Reading the interface of a minibinder modelled against D-aminoacyl-tRNA deacylase

The surface this binder covered on D-aminoacyl-tRNA deacylase from Bacillota consisted of an exposed β-strand, the face of the sheet beside it and several bordering loops. The binder was a 72-residue miniprotein. Its effects on binding were all assessed from computed models of the complex, so neither structures nor outcomes were measured.

Target sequence: MRALIQRTFKSRLSVDGQLISEIPSGLTIFLGIEKGDTDEQADYFARKVSKLRVFRDENDKMNLDIKQAGGEILLVSQFSLAGTLGKGTGNRPDFGHAELPDRARYLYERVTEKIREEGIVVKNGVFGAHMFIEQEQDGPLSFVFEC

Starting binder sequence: GAEAEAEARKKDLDKFRELLAKNGYVFTSKEMLGFTTLESFQRFDKKGKLIVIQLLIDPKFRFNIIIHRFRN

In silico complex, binder last:
């Protein structure tokens, strides 16, 4: 799986002009689920994100993780990359690969759950929706994580 | 069907890019994250503050819009 991670002072997520989720200081994470991603990769991702030392301490050094900084996570599904790689079964919604959307949703929800188990507030977007995100960048700091 | 939907999304995306240009946004970068394209655009508002827009675009031309503001 692959993620774009952005450190923010505030982030707001809307769908069709309606506010869905909002976080204060923390991380906005755009998570892409790829074909072949596993439960173990989701769990690994959640642990690594919870321990990323990207928040500044009193000496202006990036020594704090999100829990130490009191931050929250806005976890956003990336439009399904995996939706093009497999075949669905039965009468599932379109895009030709209904099983992949269900698997991607499962792993996205698993990552959410595992981050929450680390004691971090996680807020979500709407899986598969066209999302509008407005945020105030902290830094900026933006980077890619792969596993 | 699916090809017509993807083509319509591509046209909507092109219209949005044109709208960004008309509103003074300048393309700054394109990055690839596996099968996802990240396009970045920027402008300065009337107060001189930087505004960055990023489009996260999948292979079927669905896209998310991210507006970044900065305290400075």
């Amino acid at each position: 799986m692959r993620a774009l991670i952005q450190r923010t002072f505030k982030s707001r997520l809307s769908v069709d002009g309606q506010l869905i989720s909002e976080i204060p200081s923390g991380l906005t994470i755009f998570l892409g689920i790829e074909k072949g991603d596993t439960d173990e990769q989701a769990d690994y991702f959640a642990r690594k994100v919870s321990k990323l030392r990207v928040f500044r301490d009193e000496n202006d050094k990036m020594n704090l993780d999100i829990k130490q900084a009191g931050g929250e996570i806005l976890l956003v599904s990336q439009f399904s990359l995996a939706g093009t790689l497999g075949k669905g079964t039965g009468n599932r919604p379109d895009f030709g690969h209904a099983e992949l959307p269900d698997r991607a949703r499962y792993l996205y929800e698993r990552v959410t759950e595992k981050i929450r188990e680390e004691g971090i507030v996680v807020k979500n977007g709407v899986f598969g929706a066209h999302m509008f995100i407005e945020q105030e960048q902290d830094g900026p700091l933006s980077f890619v994580f792969e596993c | 069907g699916a090809e017509a939907e993807a083509e319509a999304r591509k046209k909507d995306l092109d219209k949005f890019r044109e709208l960004l240009a008309k509103n003074g946004y300048v393309f700054t970068s394109k990055e690839m994250l596996g099968f996802t394209t990240l396009e970045s655009f920027q402008r300065f508002d009337k107060k001189g503050k930087l505004i960055v827009i990023q489009l996260l675009i999948d292979p079927k031309f669905r896209f998310n819009i991210i507006i970044h503001r900065f305290r400075n």

At the start, the binder's fourth strand ran alongside target residues M131 to Q137, joined to them by backbone hydrogen bonds. Binder L56 and I66 lay against target F30, and binder R69 and R71 formed salt bridges with target E134 and E136. Each variant below altered the binder and was compared with the running best, initially this starting design.

T36S left predicted affinity about the same. The threonine, in the binder's second strand, had only grazed target Q78 and L81. Serine hydrogen-bonded to target S80 and the backbone of S80 and L81, but these bonds brought no clear benefit, perhaps because they replaced bonds to water. It was not kept.

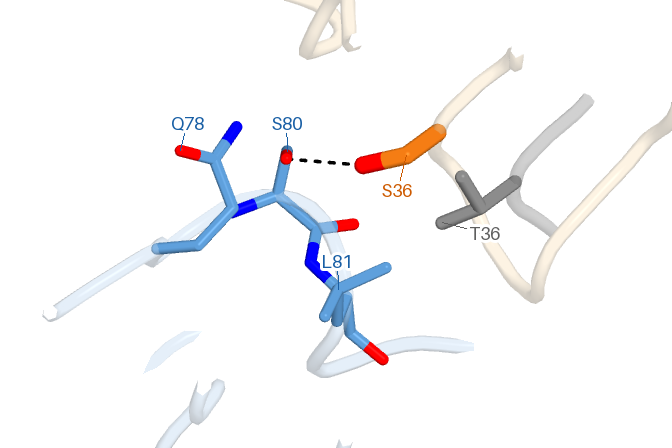
T36S beside target Q78, S80 and L81, with the old side chain gray, the new one orange and target residues blue. Throughout, dashed lines are the polar contacts of just the one model drawn; only those that persist from model to model count as bonds in the text.

With R62K and R69N, both in the fourth strand, predicted affinity was essentially unchanged. Binder position 62 traded a faint contact with target H130 for one with G128. Asparagine 69 replaced the salt bridge to target E134 with a hydrogen bond and retained the backbone pairing, suggesting that the charge was dispensable. The running best stood.

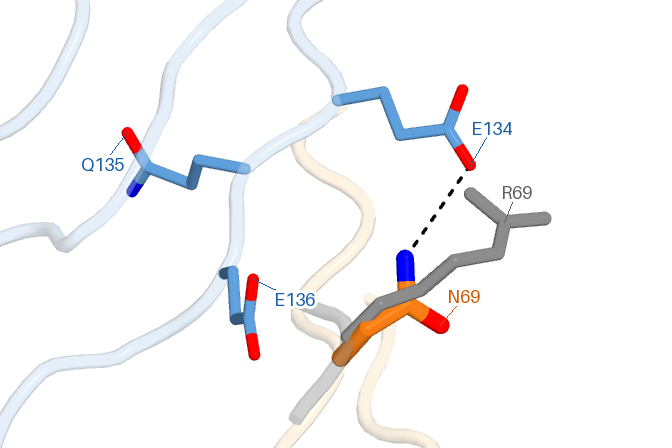
R69N with target E134, Q135 and E136.

F35H made no real difference to predicted affinity. The binder's loop phenylalanine had rested against target L85, whereas the more polar histidine found no lasting partner. That hydrophobic contact apparently contributed little, and the variant was set aside.

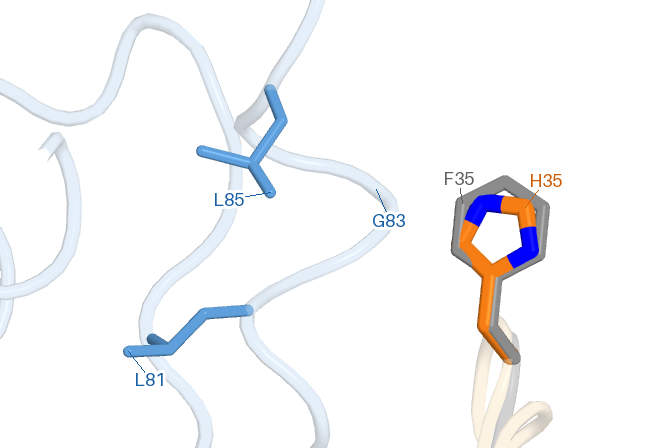
F35H with target L81, G83 and L85.

I67L gave higher predicted affinity and became the running best. Both side chains, in the binder's fourth strand, lay against target F132 and E134, with the backbone bonded to target I133 and Q135. The contacts did not explain the gain, although leucine branches farther from the backbone and may have fitted this surface more comfortably.

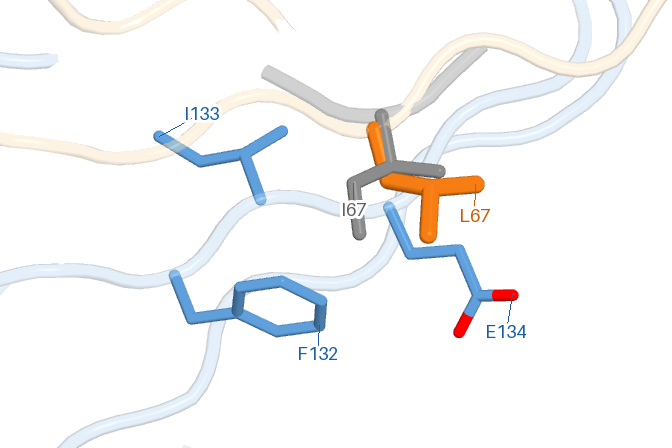
I67L with target F132, I133 and E134.

Predicted affinity held level with G34Q and N64I. In the binder's loop, glutamine 34 leaned on target R2, which glycine had only brushed. In the fourth strand, isoleucine 64 gave up asparagine's hydrogen bonds to target Q78 and the M131 backbone for nonpolar contact with target F30, M131 and I133. The binder also shifted, and its L38 reached target L4. Gains and losses may have cancelled, and neither substitution was retained.

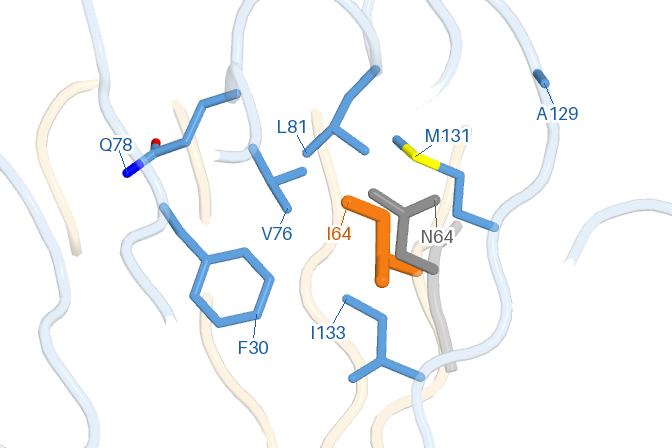
N64I among target residues including F30, Q78, M131 and I133.

For L33A with P59G, predicted affinity was lower. Leucine 33, in the binder's first strand, had touched target L81 and V144, while alanine scarcely reached L81. Loop position 59 made only marginal contact either way, and binder R62 gained contact with target F79. Lost hydrophobic cover or a more flexible loop could have been responsible, and both substitutions were dropped.

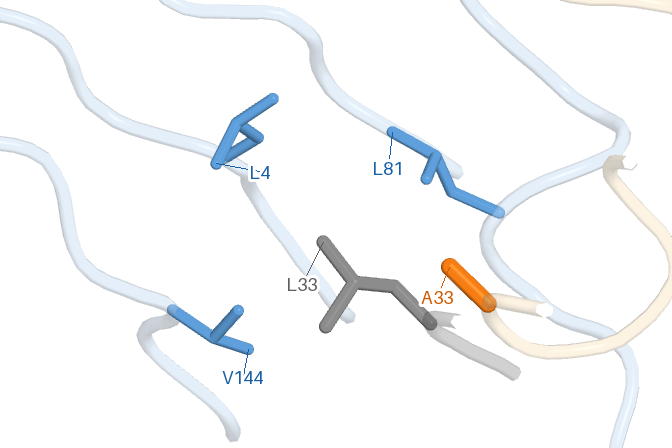
L33A with target L4, L81 and V144.

R69K produced no appreciable change in predicted affinity and was not adopted. Lysine preserved the salt bridge to target E134 and the backbone bonds to target Q135 and Q137, while binder L33 picked up target L4. Like asparagine earlier, it suggested that position 69 had some latitude while the strands stayed paired.

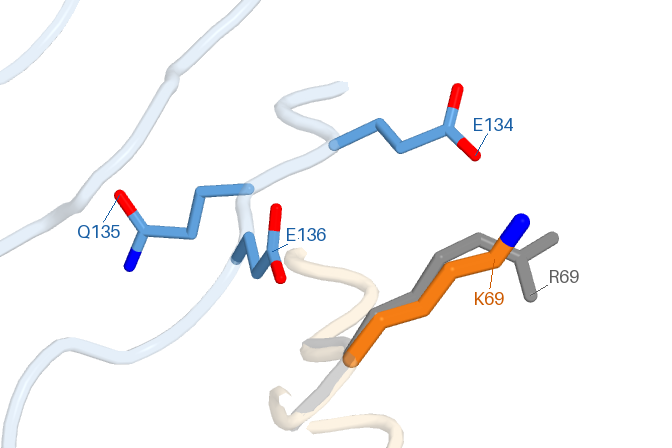
R69K with target E134, Q135 and E136.

G34A and H68F together made predicted affinity far lower. The binder could no longer be placed reliably, so no new contacts could be read. Histidine 68, in the fourth strand, had hydrogen-bonded to target Q135 and Q137, which a phenylalanine side chain cannot do. That loss was a plausible cause, but alanine might also have strained the binder's loop at 34. The pair was discarded.

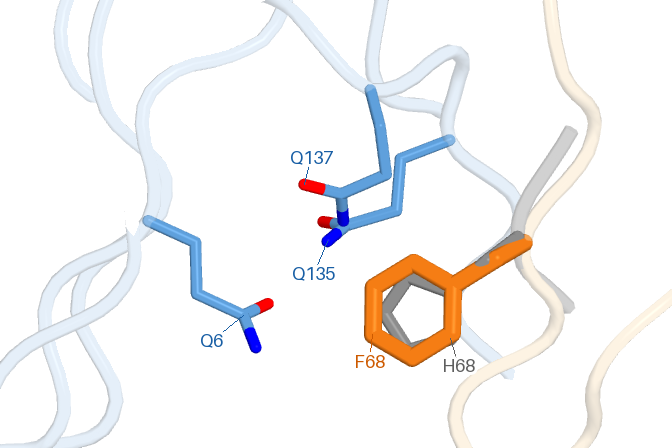
H68F with target Q6, Q135 and Q137.

With T37I and K60N, predicted affinity was higher, and both entered the running best. Binder position 37, in the second strand, had no persistent target contact before or after. Loop position 60 went from none to a glancing touch on target F95. These contacts did not account for the improvement, and neither substitution could be credited alone.

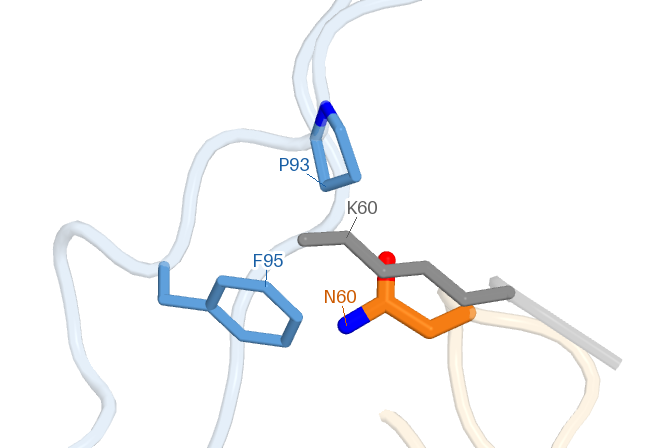
K60N with target P93 and F95.

M32Q with F63Y also gave higher predicted affinity, and this variant became the running best. Position 32, in the binder's first strand, stayed clear of the target. At the start of the fourth strand, tyrosine 63 lay against target H130 and made a backbone hydrogen bond with it, just as phenylalanine had. Binder I65 gained contact with H130 too, but which substitution helped remained unresolved.

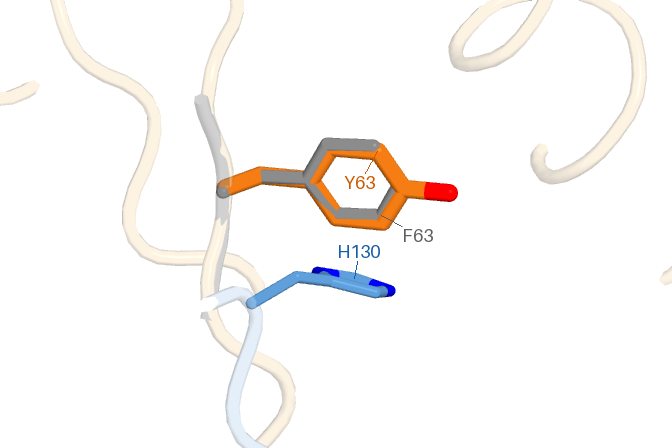
F63Y beside target H130.

Predicted affinity was lower for I65Y, so isoleucine stayed. Tyrosine retained contact with target H130 and F132 and the backbone bonds to target M131 and I133, although binder F35 lost touch with target S80. A bulky ring in the paired strand may have fitted less well than a compact, β-branched side chain.

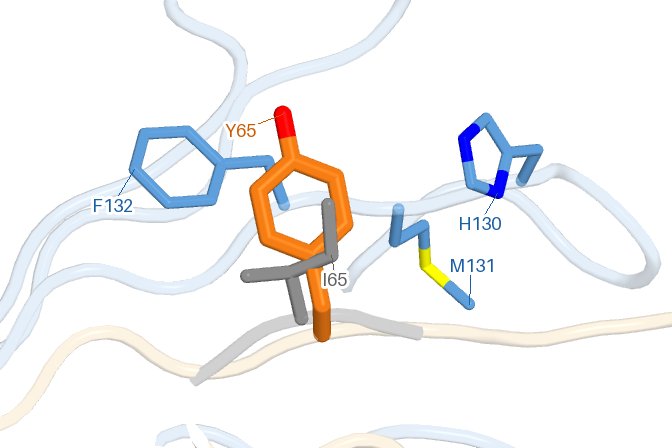
I65Y with target H130, M131 and F132.

The combination of T28V and Y63F had lower predicted affinity and was not carried forward. Binder position 28, in the first strand, did not engage the target with either residue, and phenylalanine 63 met target H130 as tyrosine had. The contacts offered no explanation for the decline.

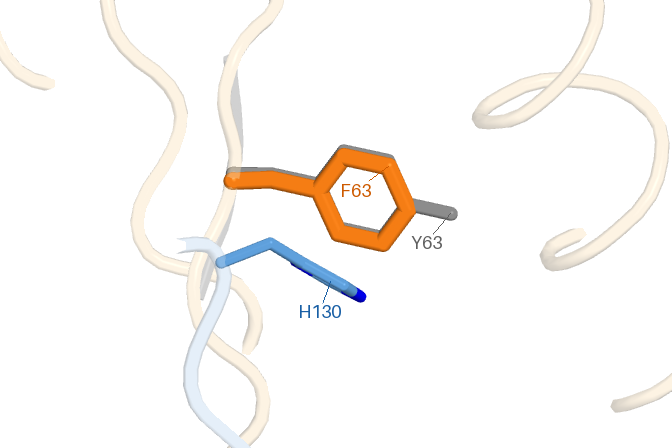
Y63F beside target H130.

Y63F with H68N resulted in higher predicted affinity and took over as the running best. Position 63 again kept its contacts with target H130. Asparagine 68 maintained the hydrogen bonds to target Q135 and Q137, though it now nestled only against Q137. Elsewhere, binder L33, T36 and D58 gained contact with target V144, Q78 and F79 respectively, while binder F35 let go of target S80 and T84. A small amide suits glutamine partners because it both donates and accepts hydrogen bonds. Since Y63F had now appeared in both a loss and a gain, H68N seemed the likelier contributor, though it was never tested alone.

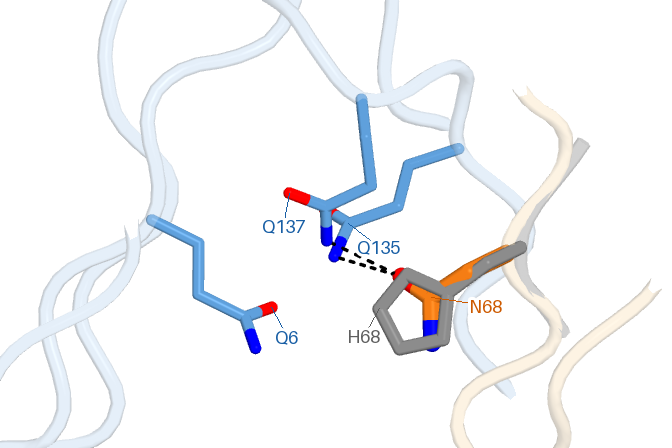
H68N with target Q6, Q135 and Q137.

F35P led to higher predicted affinity and joined the running best. Phenylalanine had by then been resting on target G83, whereas proline lay against target E34, and binder R62 gained contact with target G128. Histidine had made no difference here earlier, so simply removing phenylalanine was probably insufficient. Proline restricts the backbone and may have held the binder's loop in a favorable shape.

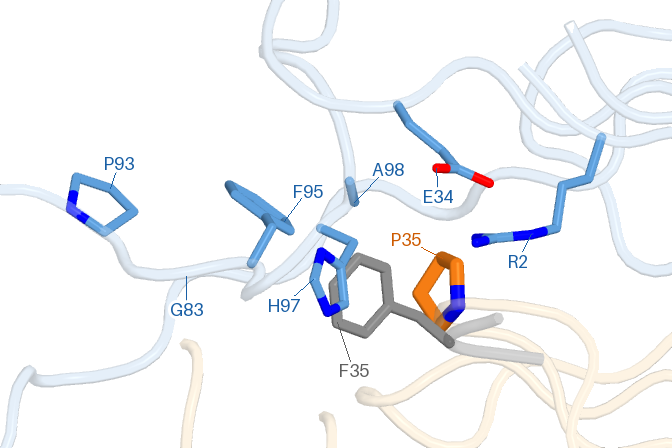
F35P among target residues including R2, E34 and G83.

With I66T, predicted affinity was lower, and the running best was unchanged. Isoleucine, in the fourth strand, had covered target F30, I133 and Q135, but threonine reached only F30 and I133. Binder L56 also lost target L4, and binder R62 lost target G128. Threonine is β-branched too, so its smaller size and its hydroxyl beside a hydrophobic patch were the likely liabilities.

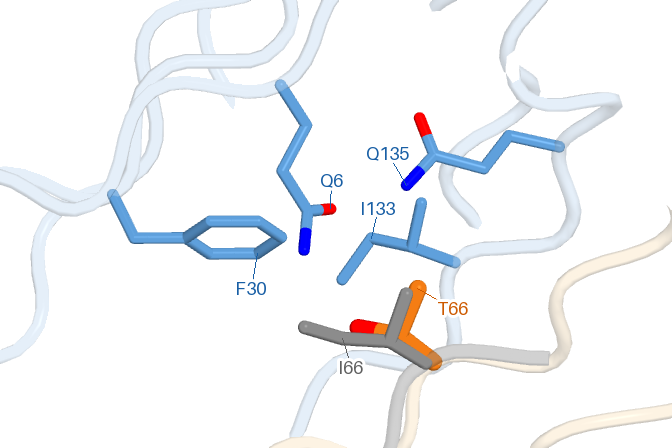
I66T with target Q6, F30, I133 and Q135.

I65M likewise had lower predicted affinity and was rejected. Methionine kept the strand pairing and the contact with target F132 but lost target H130. Tyrosine had retained H130 and still fared worse, so the shared explanation may have been the loss of isoleucine's compact, strand-favoring shape.

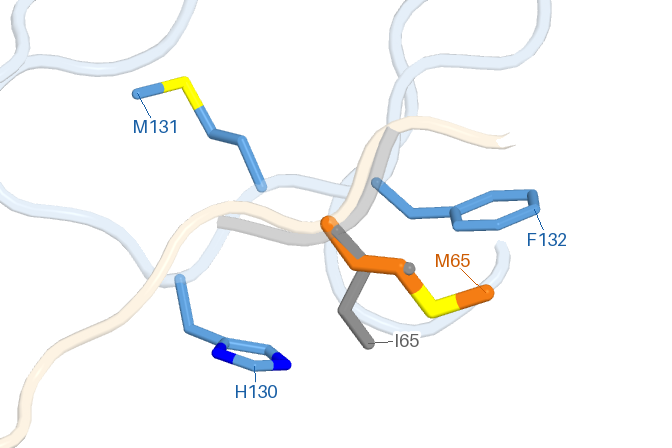
I65M with target H130, M131 and F132.

Predicted affinity stayed about where it was with R9Y. Arginine 9, in the binder's first helix, had made no regular contact with the target. Tyrosine reached target H130, while binder R62 lost target G128. The added contact yielded no net gain, and arginine remained.

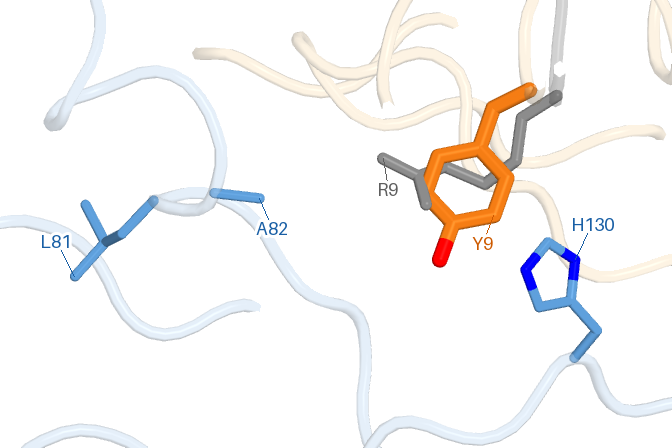
R9Y with target L81, A82 and H130.

R9A with G34L gave lower predicted affinity and was not kept. Alanine 9 stayed away from the target. Leucine 34 made a backbone hydrogen bond with target R2, and binder L38 reached target L4, but binder L33, L56 and R62 lost target V144, L4 and G128 respectively. Leucine may have distorted the loop, although glutamine had been tolerated there in another pair and an effect of R9A could not be excluded.

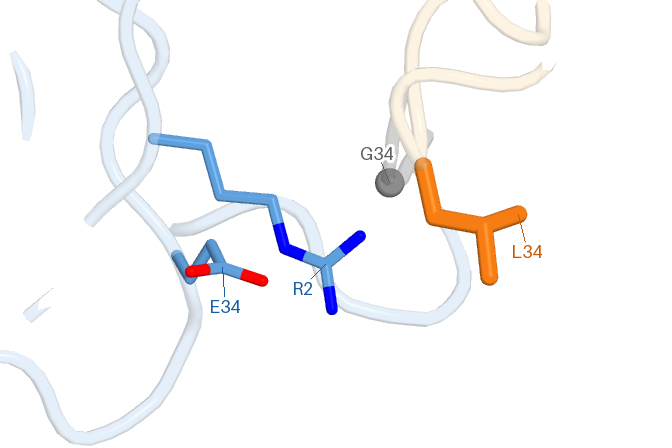
G34L with target R2 and E34.

For L33E with P35I, predicted affinity was far lower, and the running best stood. Glutamate 33 still touched target V144, placing a charge against a nonpolar side chain. Isoleucine 35 lay against target S80 and L81 instead of E34, while binder T36 and R62 lost target Q78 and G128. Both the misplaced charge and the loss of proline's constraint could have contributed.

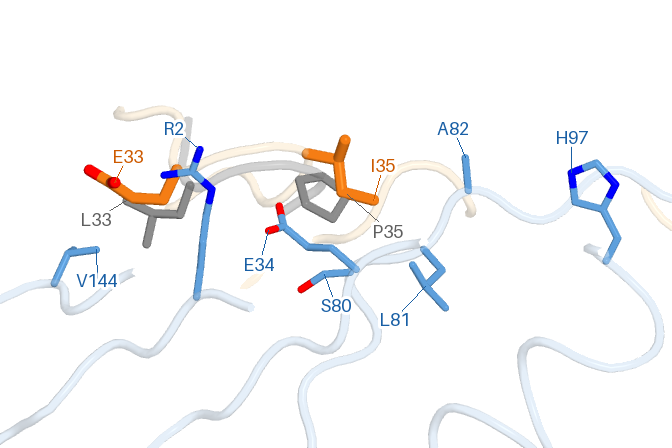
L33E and P35I among target residues including E34, S80, L81 and V144.

The best design overall was therefore the one reached with F35P, and its predicted affinity was far higher than that of the start. It carried M32Q, F35P, T37I, K60N, I67L and H68N, with position 63 back at phenylalanine, and its interface was modelled with confidence.

Final binder sequence: GAEAEAEARKKDLDKFRELLAKNGYVFTSKEQLGPTILESFQRFDKKGKLIVIQLLIDPNFRFNIILNRFRN

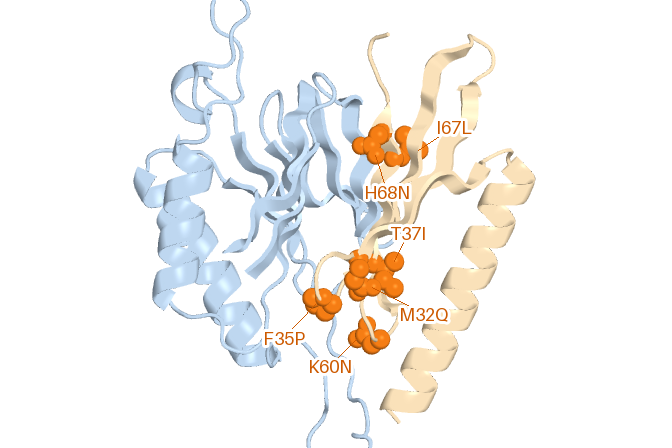
The whole final complex, with the target pale blue, the binder pale orange and side chains that differ from the start as orange spheres.

For this target, the predictions favored a binder strand paired with target M131 to Q137 and fitted with well-matched side chains. Binder position 65 did best with isoleucine beside target H130 and F132, position 66 with isoleucine over target F30 and I133, and position 67 with leucine against target F132 and E134. Position 68 appeared to prefer a hydrogen-bonding residue such as asparagine facing target Q135 and Q137, whereas position 69 accepted arginine, lysine or asparagine near target E134. Position 63 held either phenylalanine or tyrosine against target H130. Binder L56, F70 and R71 supplied further contacts but were never varied.

Beside that strand, the predictions favored proline at binder position 35 and, less certainly, leucine at 33 against target V144 and glycine at 34. They argued against tyrosine or methionine at 65 and threonine at 66. On the weaker evidence of paired substitutions, they also argued against phenylalanine at 68, isoleucine at 35, and alanine or glutamate at 33.